Mutational analysis of a minibinder against a Bacteroidaceae helix-turn-helix transcriptional regulator

Sequence of the target regulator, possibly a single domain: MDIGNAIKLLRKRKDISQKELSNLCGISANALCSIESGGTFPSKSTIAKICNALKIPESYLLLFSISEEDIPENKRILYKTLCESIKEDLIQNL

Sequence of the starting 63-residue minibinder: SLVRAFLELIRERFEKMMREHDPGDSPEARAMRRLGEELMRAAEPLAREWLRKRGLDELIDDD

Structure prediction before any mutation:
Amino acid sequence: MDIGNAIKLLRKRKDISQKELSNLCGISANALCSIESGGTFPSKSTIAKICNALKIPESYLLLFSISEEDIPENKRILYKTLCESIKEDLIQNL
Amino acid sequence: SLVRAFLELIRERFEKMMREHDPGDSPEARAMRRLGEELMRAAEPLAREWLRKRGLDELIDDD
């Protein structure tokens, strides 16, 4: 799971800059940049602040964190058929 | 069932993340695991609704 990439995806979908999101969360722009790039793993408290600023459930953030790159070969069809499609439906309705 | 397989995939990926970043039983790790439980509870109705929208209701089995 890649929480940082999920944050970046959702932030861009809502047309929010890193500067704007970091201000809403009360964290530095450098800290947010490190989280999005995978340099820093966010605490539960930081996840809560980010999701509150993005106005999404924390569970949705974790669901968006599941990526094909980390999927075992024997579950790739399941991911493509169901998980990826659910994520695409949710993004379309943001 | 397809819904059960989806939930198992999500749980497996979450547990892998926890092993990589916060493998212990600290208060922080426990808080993250509670969020993982919330993920599992949210994921099930999403999968069921996705199947219903596509006329695949017979793949929605309670095990």

In the starting model, two binder helices lay across a largely helical site. Helix 1 ran from target L78, L82 and I86, past I66 and D70, to F41. Helix 2 returned from target K44, over L62 and L63, to I86, D89 and L90. None of these binders was made or assayed, and all structures and outcomes were computed. Each mutant was compared with the parent sequence, meaning the best design up to that point. Mutations always refer to the binder.

(1) F6→M + L46→M was predicted to diminish binding greatly. In the parent sequence, F6 of helix 1 lay against target L82, C83 and I86, and L46 of helix 2 met target I86 and L90. The mutant could not be placed reliably. Flexible methionines may have fitted this hydrophobic patch less well than a ring and a branched chain, although their effects were not separated.

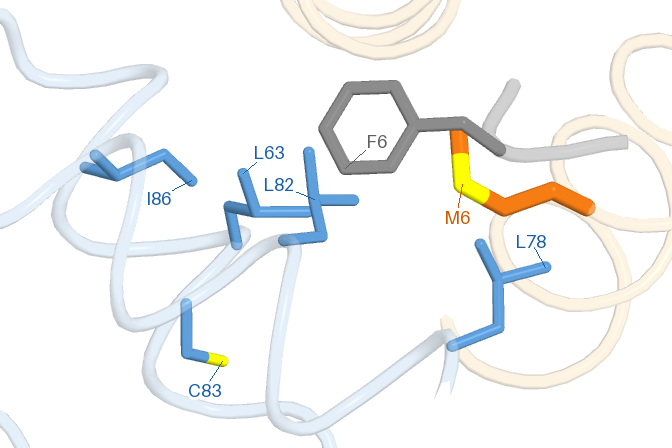
F6→M near target L82, C83 and I86, with the old side chain in gray, the new one in orange and target residues in blue. Dashes in these pictures mark polar contacts in a single prediction; the text counts only contacts that most of the models share.

(2) With F6→E + E38→N, predicted affinity was far lower, and no dependable binding mode emerged. Binder E38, on helix 2, had only grazed target S59. The likelier cause was at position 6, where a carboxylate would have to shed water to face the nonpolar target L82, C83 and I86.

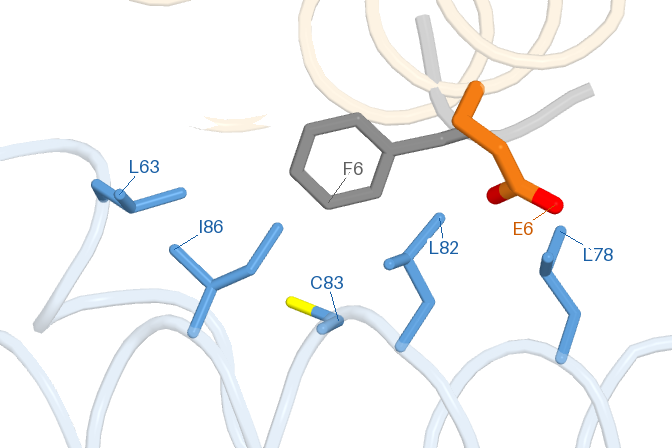
F6→E overlaid on the parent's pose, with target L82, C83 and I86.

(3) L9→D + E28→K + A31→G + L35→I was predicted to be highly damaging. Binder L9, on helix 1, had touched target I71, K75 and L78, while the other three residues, on helix 2, all met target K44. The mutant's placement was uncertain. Plausible liabilities included a charge beside nonpolar residues, a lysine facing another lysine and a helix-weakening glycine.

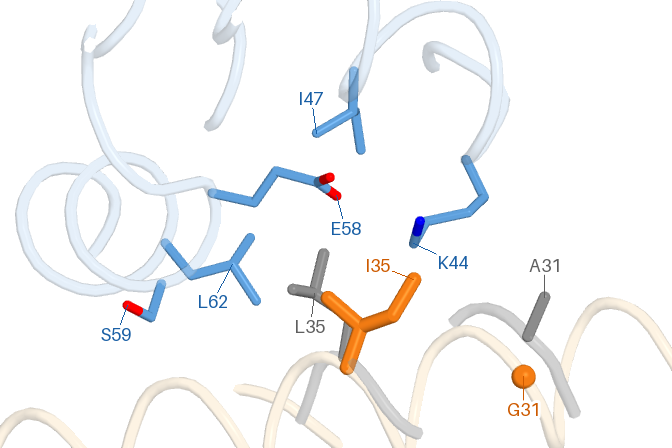
L35→I and A31→G superimposed on the parent's pose, near target K44, E58 and L62.

(4) Predicted binding was much weaker for L2→M + A47→S. Binder L2, at the start of helix 1, had rested on target L82, and A47 of helix 2 had lightly brushed target L82 and I86. Serine may have been too polar there, but these modest contacts did not explain so large a loss, and the mutant gave no reliable complex.

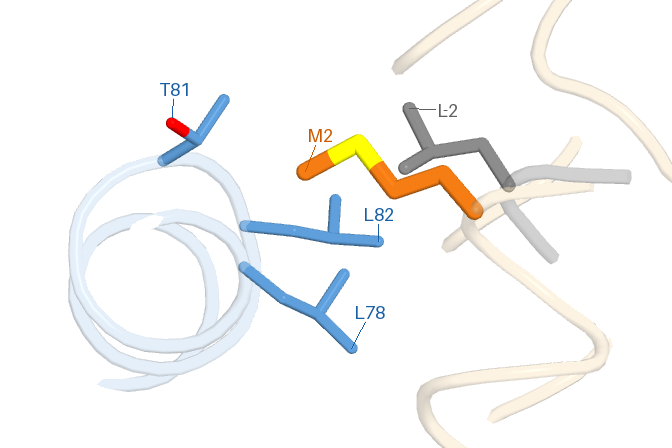
L2→M laid over the parent's pose, beside target L78, T81 and L82.

(5) R13→M + E28→D + A42→L + L46→E was predicted to be strongly deleterious. On helix 1, M13 still touched target I66 and D70 but lacked the arginine's salt bridge and backbone hydrogen bond to D70. On helix 2, D28 lost the hydrogen bond to target K44, E46 left target I86 and L90, and position 42 stayed marginal. The binder also shifted, perhaps because several anchors weakened together.

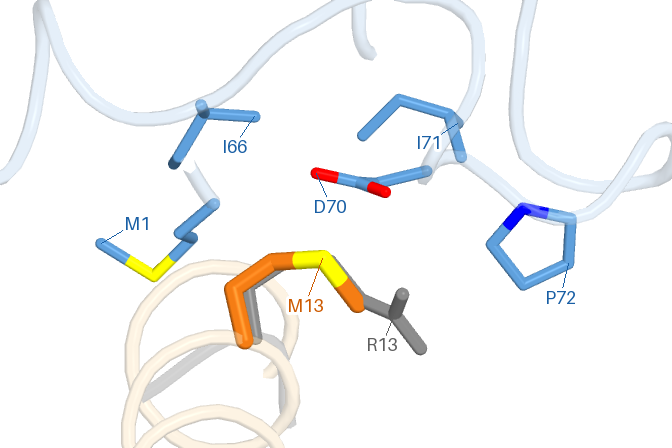
R13→M among target M1, I66, D70, I71 and P72.

(6) For L35→F + W50→F, predicted affinity fell sharply. Both positions lay on helix 2, where L35 had fitted against target K44, E58 and L62, and W50 against target L82, S85 and I86. Without a trustworthy model of the mutant, crowding at position 35 could not be distinguished from lost surface at position 50.

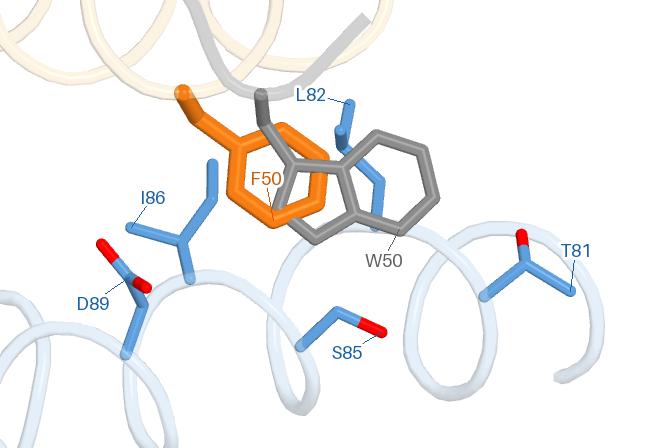
W50→F beside target L82, S85, I86 and D89.

(7) E28→D + L46→V was predicted to diminish binding. Binder D28 kept the contact with target S43 and the hydrogen bond to the K44 backbone. V46 reached target I86 but no longer L90, and binder L9 lost target K75. The shorter reach of valine was a plausible cause.

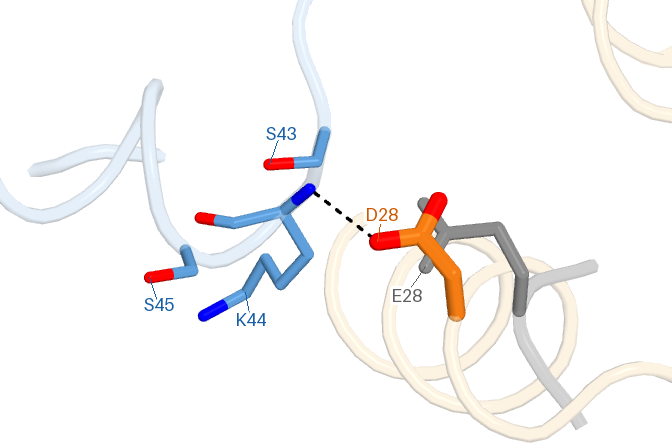
E28→D next to target S43, K44 and S45.

(8) A5→S + L35→K + A42→S + W50→Y gave far weaker predicted binding, with no well-defined complex. Each mutation added polarity, including where A5 of helix 1 had met target L78. Lysine at position 35 may have been especially unsuitable, since it would put a positive charge beside target K44 and L62.

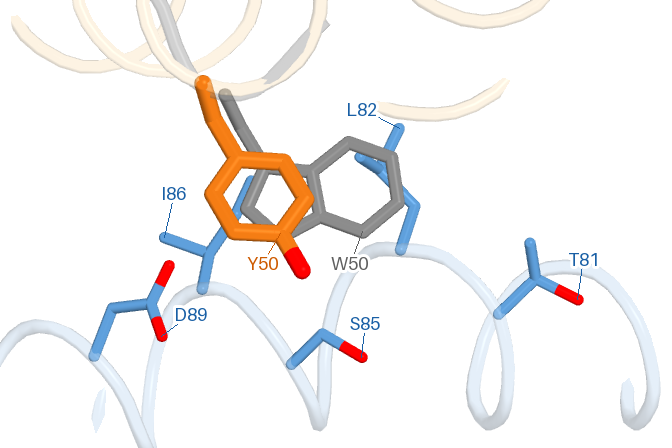
W50→Y mapped onto the parent's pose, with target L82, S85 and I86.

(9) L2→Y + M32→S + E38→H + R54→H was predicted to be severely damaging. Binder L2 had contacted target L82. On helix 2, M32 had lain against target F41, K44 and I47, and R54 had formed a salt bridge with target D89. Both ends of the interface were altered and the mutant's position was unresolved, so no single cause could be assigned.

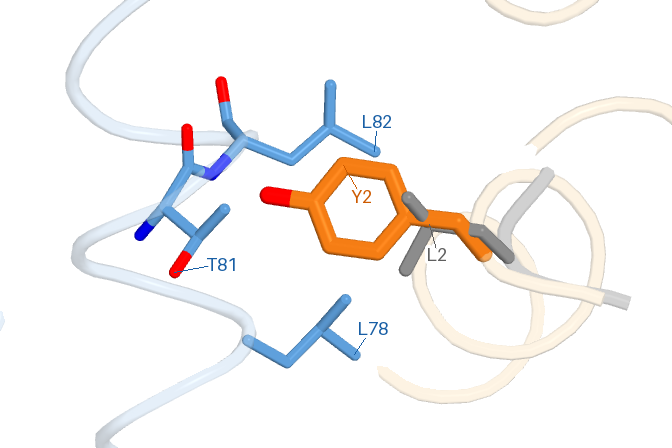
L2→Y overlaid on the parent's pose, near target L78, T81 and L82.

(10) I10→V + D63→Q was predicted to be beneficial, and this mutant became the parent sequence. On helix 1, V10 retained target I66 but lost L63, while binder L9 lost target K75. The binder's terminal residue 63 made no lasting contact before or after. The contacts therefore did not explain the gain.

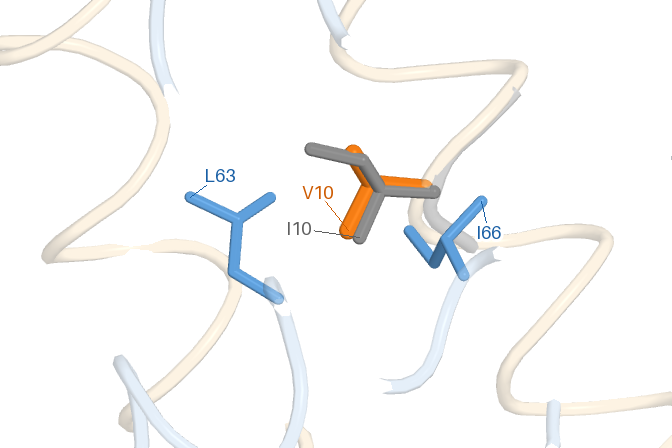
I10→V with target L63 and I66.

(11) D22→F + W50→F was predicted to boost binding, and both mutations were carried forward. Loop residue D22 had lacked a steady partner, whereas F22 settled against target F41, probably extending the hydrophobic interface. F50 kept the tryptophan's contacts with target L82, S85 and I86 and added D89. Neither mutation was isolated, but the result suggested that L35→F had been the main liability in mutant 6.

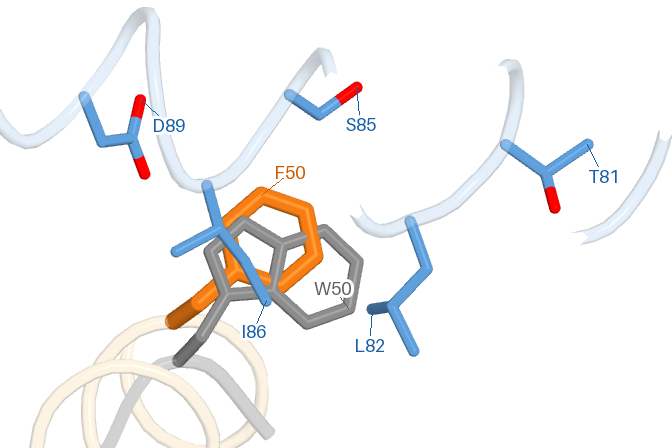
W50→F and the surrounding target residues L82, S85, I86 and D89.

(12) Predicted affinity was much lower with F14→V + F22→S + A31→L + L35→V, and no credible arrangement was obtained. Binder F14, on helix 1, and L35 had both covered target L62, while F22 had covered target F41. Shrinking all three probably left these nonpolar surfaces poorly filled, and leucine at position 31 may have crowded target K44.

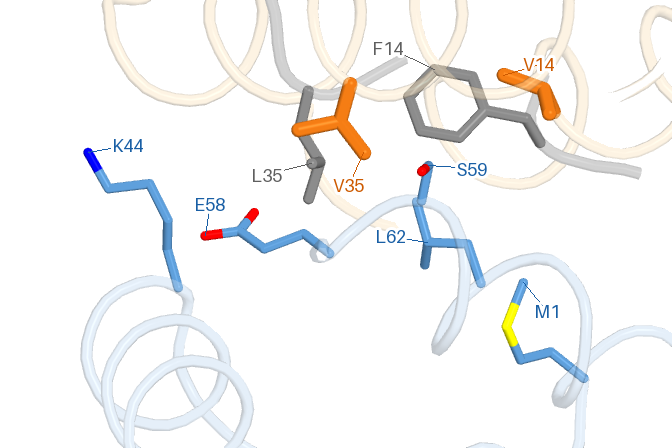
L35→V and F14→V near target M1, K44, E58 and L62.

(13) K16→S + L39→Y was predicted to be deleterious. Serine removed a salt bridge between K16 of helix 1 and target D70. On helix 2, Y39 kept target L62 and L63 but exchanged S59 for M1. Among other rearrangements, binder V10 lost target I66 and binder F50 lost target I86. Either the missing charge or the bulkier ring could have been responsible.

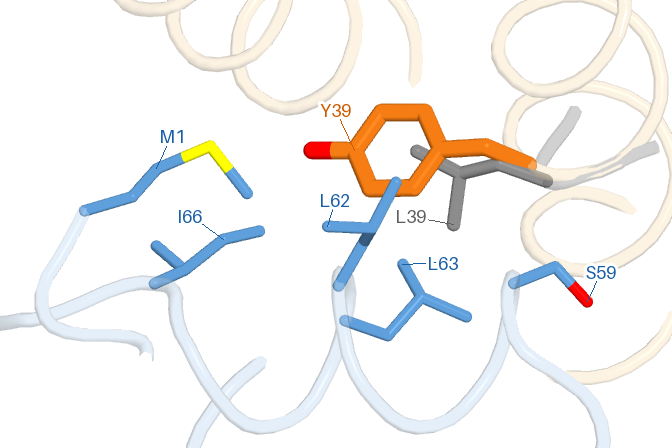
L39→Y beside target M1, S59, L62 and L63.

(14) With F6→Y + R13→W + M17→I + P45→R, predicted binding was stronger, and all four entered the parent sequence. W13 gave up the salt bridge to target D70 but still hydrogen-bonded to that residue, and it lay against target L62, S65 and I66. An indole, with its broad face and NH donor, plausibly suited this mixed surface. Y6 kept target L82, C83 and I86, I17 kept target F41 but lost M1, and R45 of helix 2 only skimmed target Y60. The gain could not be credited to any one mutation.

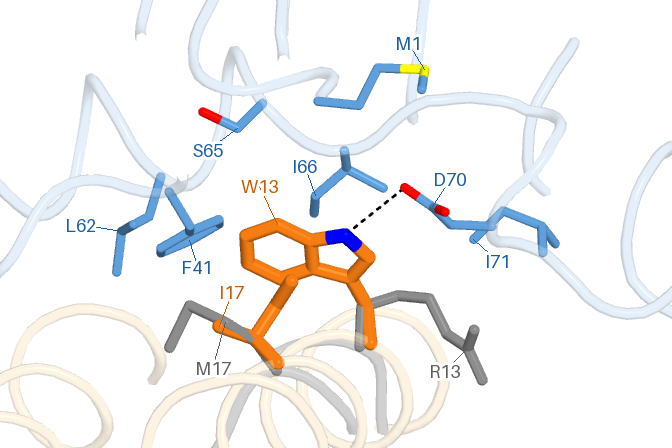
R13→W and M17→I with target F41, L62, S65, I66 and D70.

(15) A5→L + Y6→R was predicted to diminish binding drastically, and the mutant could not be positioned with confidence. Binder A5 had made only slight contact with target L78, whereas Y6 had covered target L82, C83 and I86. Taken with mutants 1 and 2, this suggested that the patch preferred an aromatic ring to a flexible chain, charged or not.

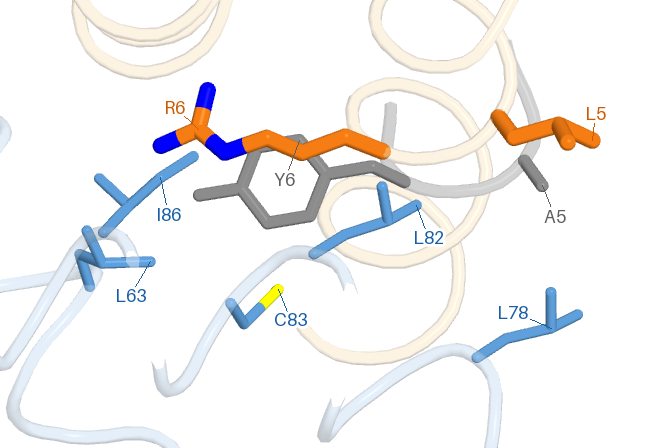
Y6→R and A5→L near target L78, L82, C83 and I86.

(16) W13→A + H21→N lowered predicted affinity. Alanine retained only target I66, giving up L62, S65 and the hydrogen bond to D70. At the end of helix 1, N21 still touched target F41, as histidine had. Removal of the indole was thus the more likely cause.

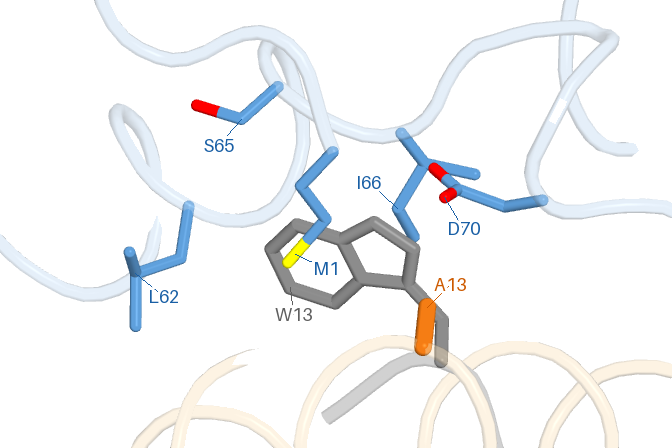
W13→A among target L62, S65, I66 and D70.

(17) E12→K + R54→K was predicted to be about neutral, and the parent sequence was retained. The salt bridges from E12 of helix 1 to target K75 and from binder R54 to target D89 both disappeared. Binder K53 paired with target D89 instead, which may have compensated. Exposed ion pairs also often contribute little, because water competes for both partners.

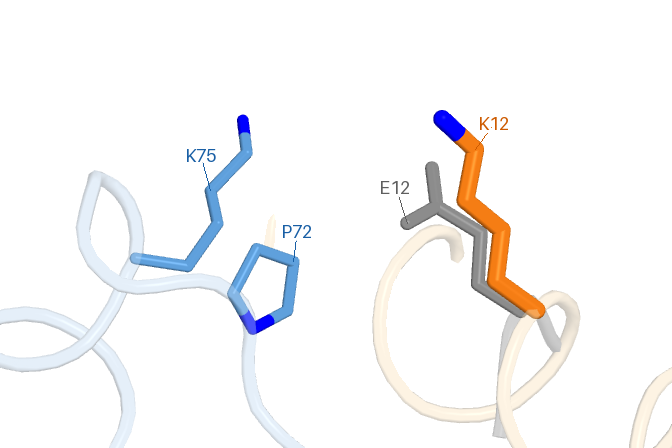
E12→K beside target P72 and K75.

(18) For M32→D + R54→N, predicted binding was far weaker. Binder K53 again took over target D89, which pointed to position 32 as the larger problem. D32 formed a salt bridge with target K44, but binder E28 lost its hydrogen bond to that residue's backbone, and binder I17 lost target F41. The new ion pair apparently could not replace the nonpolar packing of methionine.

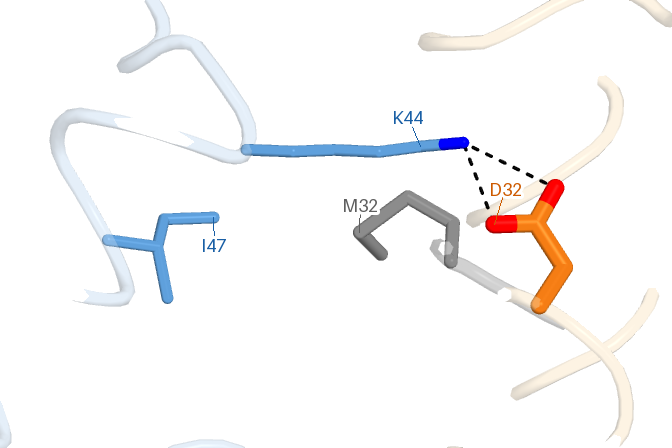
M32→D with target K44 and I47.

(19) W13→V + R54→K was predicted to be damaging. V13 touched target M1, I66 and D70 but lost L62, S65 and the hydrogen bond, and binder K16 lost its salt bridge to target D70. Because R54→K had been tolerated in mutant 17, the smaller side chain at position 13 was the probable cause, in line with mutant 16.

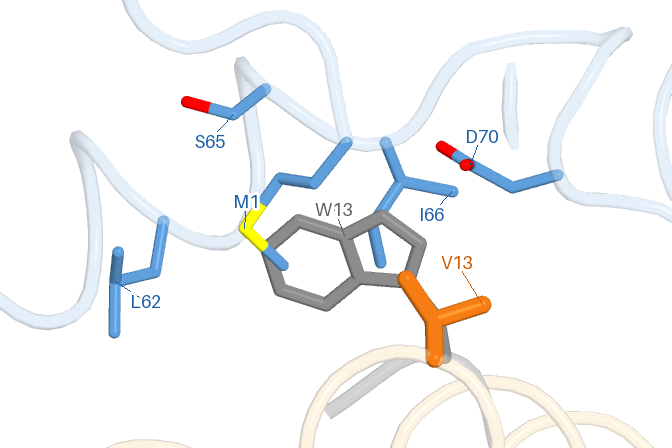
W13→V near target M1, L62, S65, I66 and D70.

Mutant 14 was the best design overall, with a confidently modelled interface and far stronger predicted binding than the start. It carried F6→Y + I10→V + R13→W + M17→I + D22→F + P45→R + W50→F + D63→Q.

Final sequence: SLVRAYLELVREWFEKIMREHFPGDSPEARAMRRLGEELMRAAERLAREFLRKRGLDELIDDQ

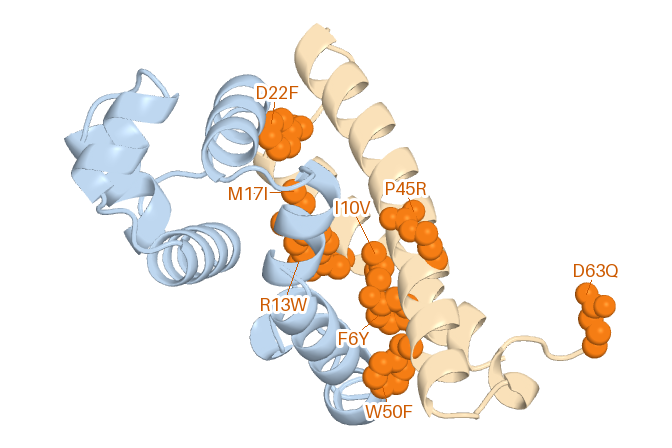
The final complex, with the target in pale blue, the binder in pale orange and side chains that differ from the start as orange spheres.

The predictions favored a continuous hydrophobic face spanning both binder helices, although every mutant combined mutations and the preferences at single positions remained inferences. The target patch around L82 and I86 was best served by tyrosine or phenylalanine at binder position 6 and an aromatic ring at 50, flanked by leucines at 2 and 46. The center, around target L62, L63 and I66, suited binder F14, L35 and L39, with a compact branched residue at 10. Tryptophan at 13 combined packing there with a hydrogen bond to target D70. At the far end, the favored arrangement placed binder F22 against target F41, and binder M32 and E28 against target K44.

The predictions disfavored charge at the binder's nonpolar positions 6, 9, 32, 35 and 46, small side chains at 13, and every combination that replaced L35. The peripheral salt bridges from binder E12 and R54 appeared dispensable, at least with K53 available, and a new salt bridge at position 32 seemed a poor exchange for hydrophobic packing.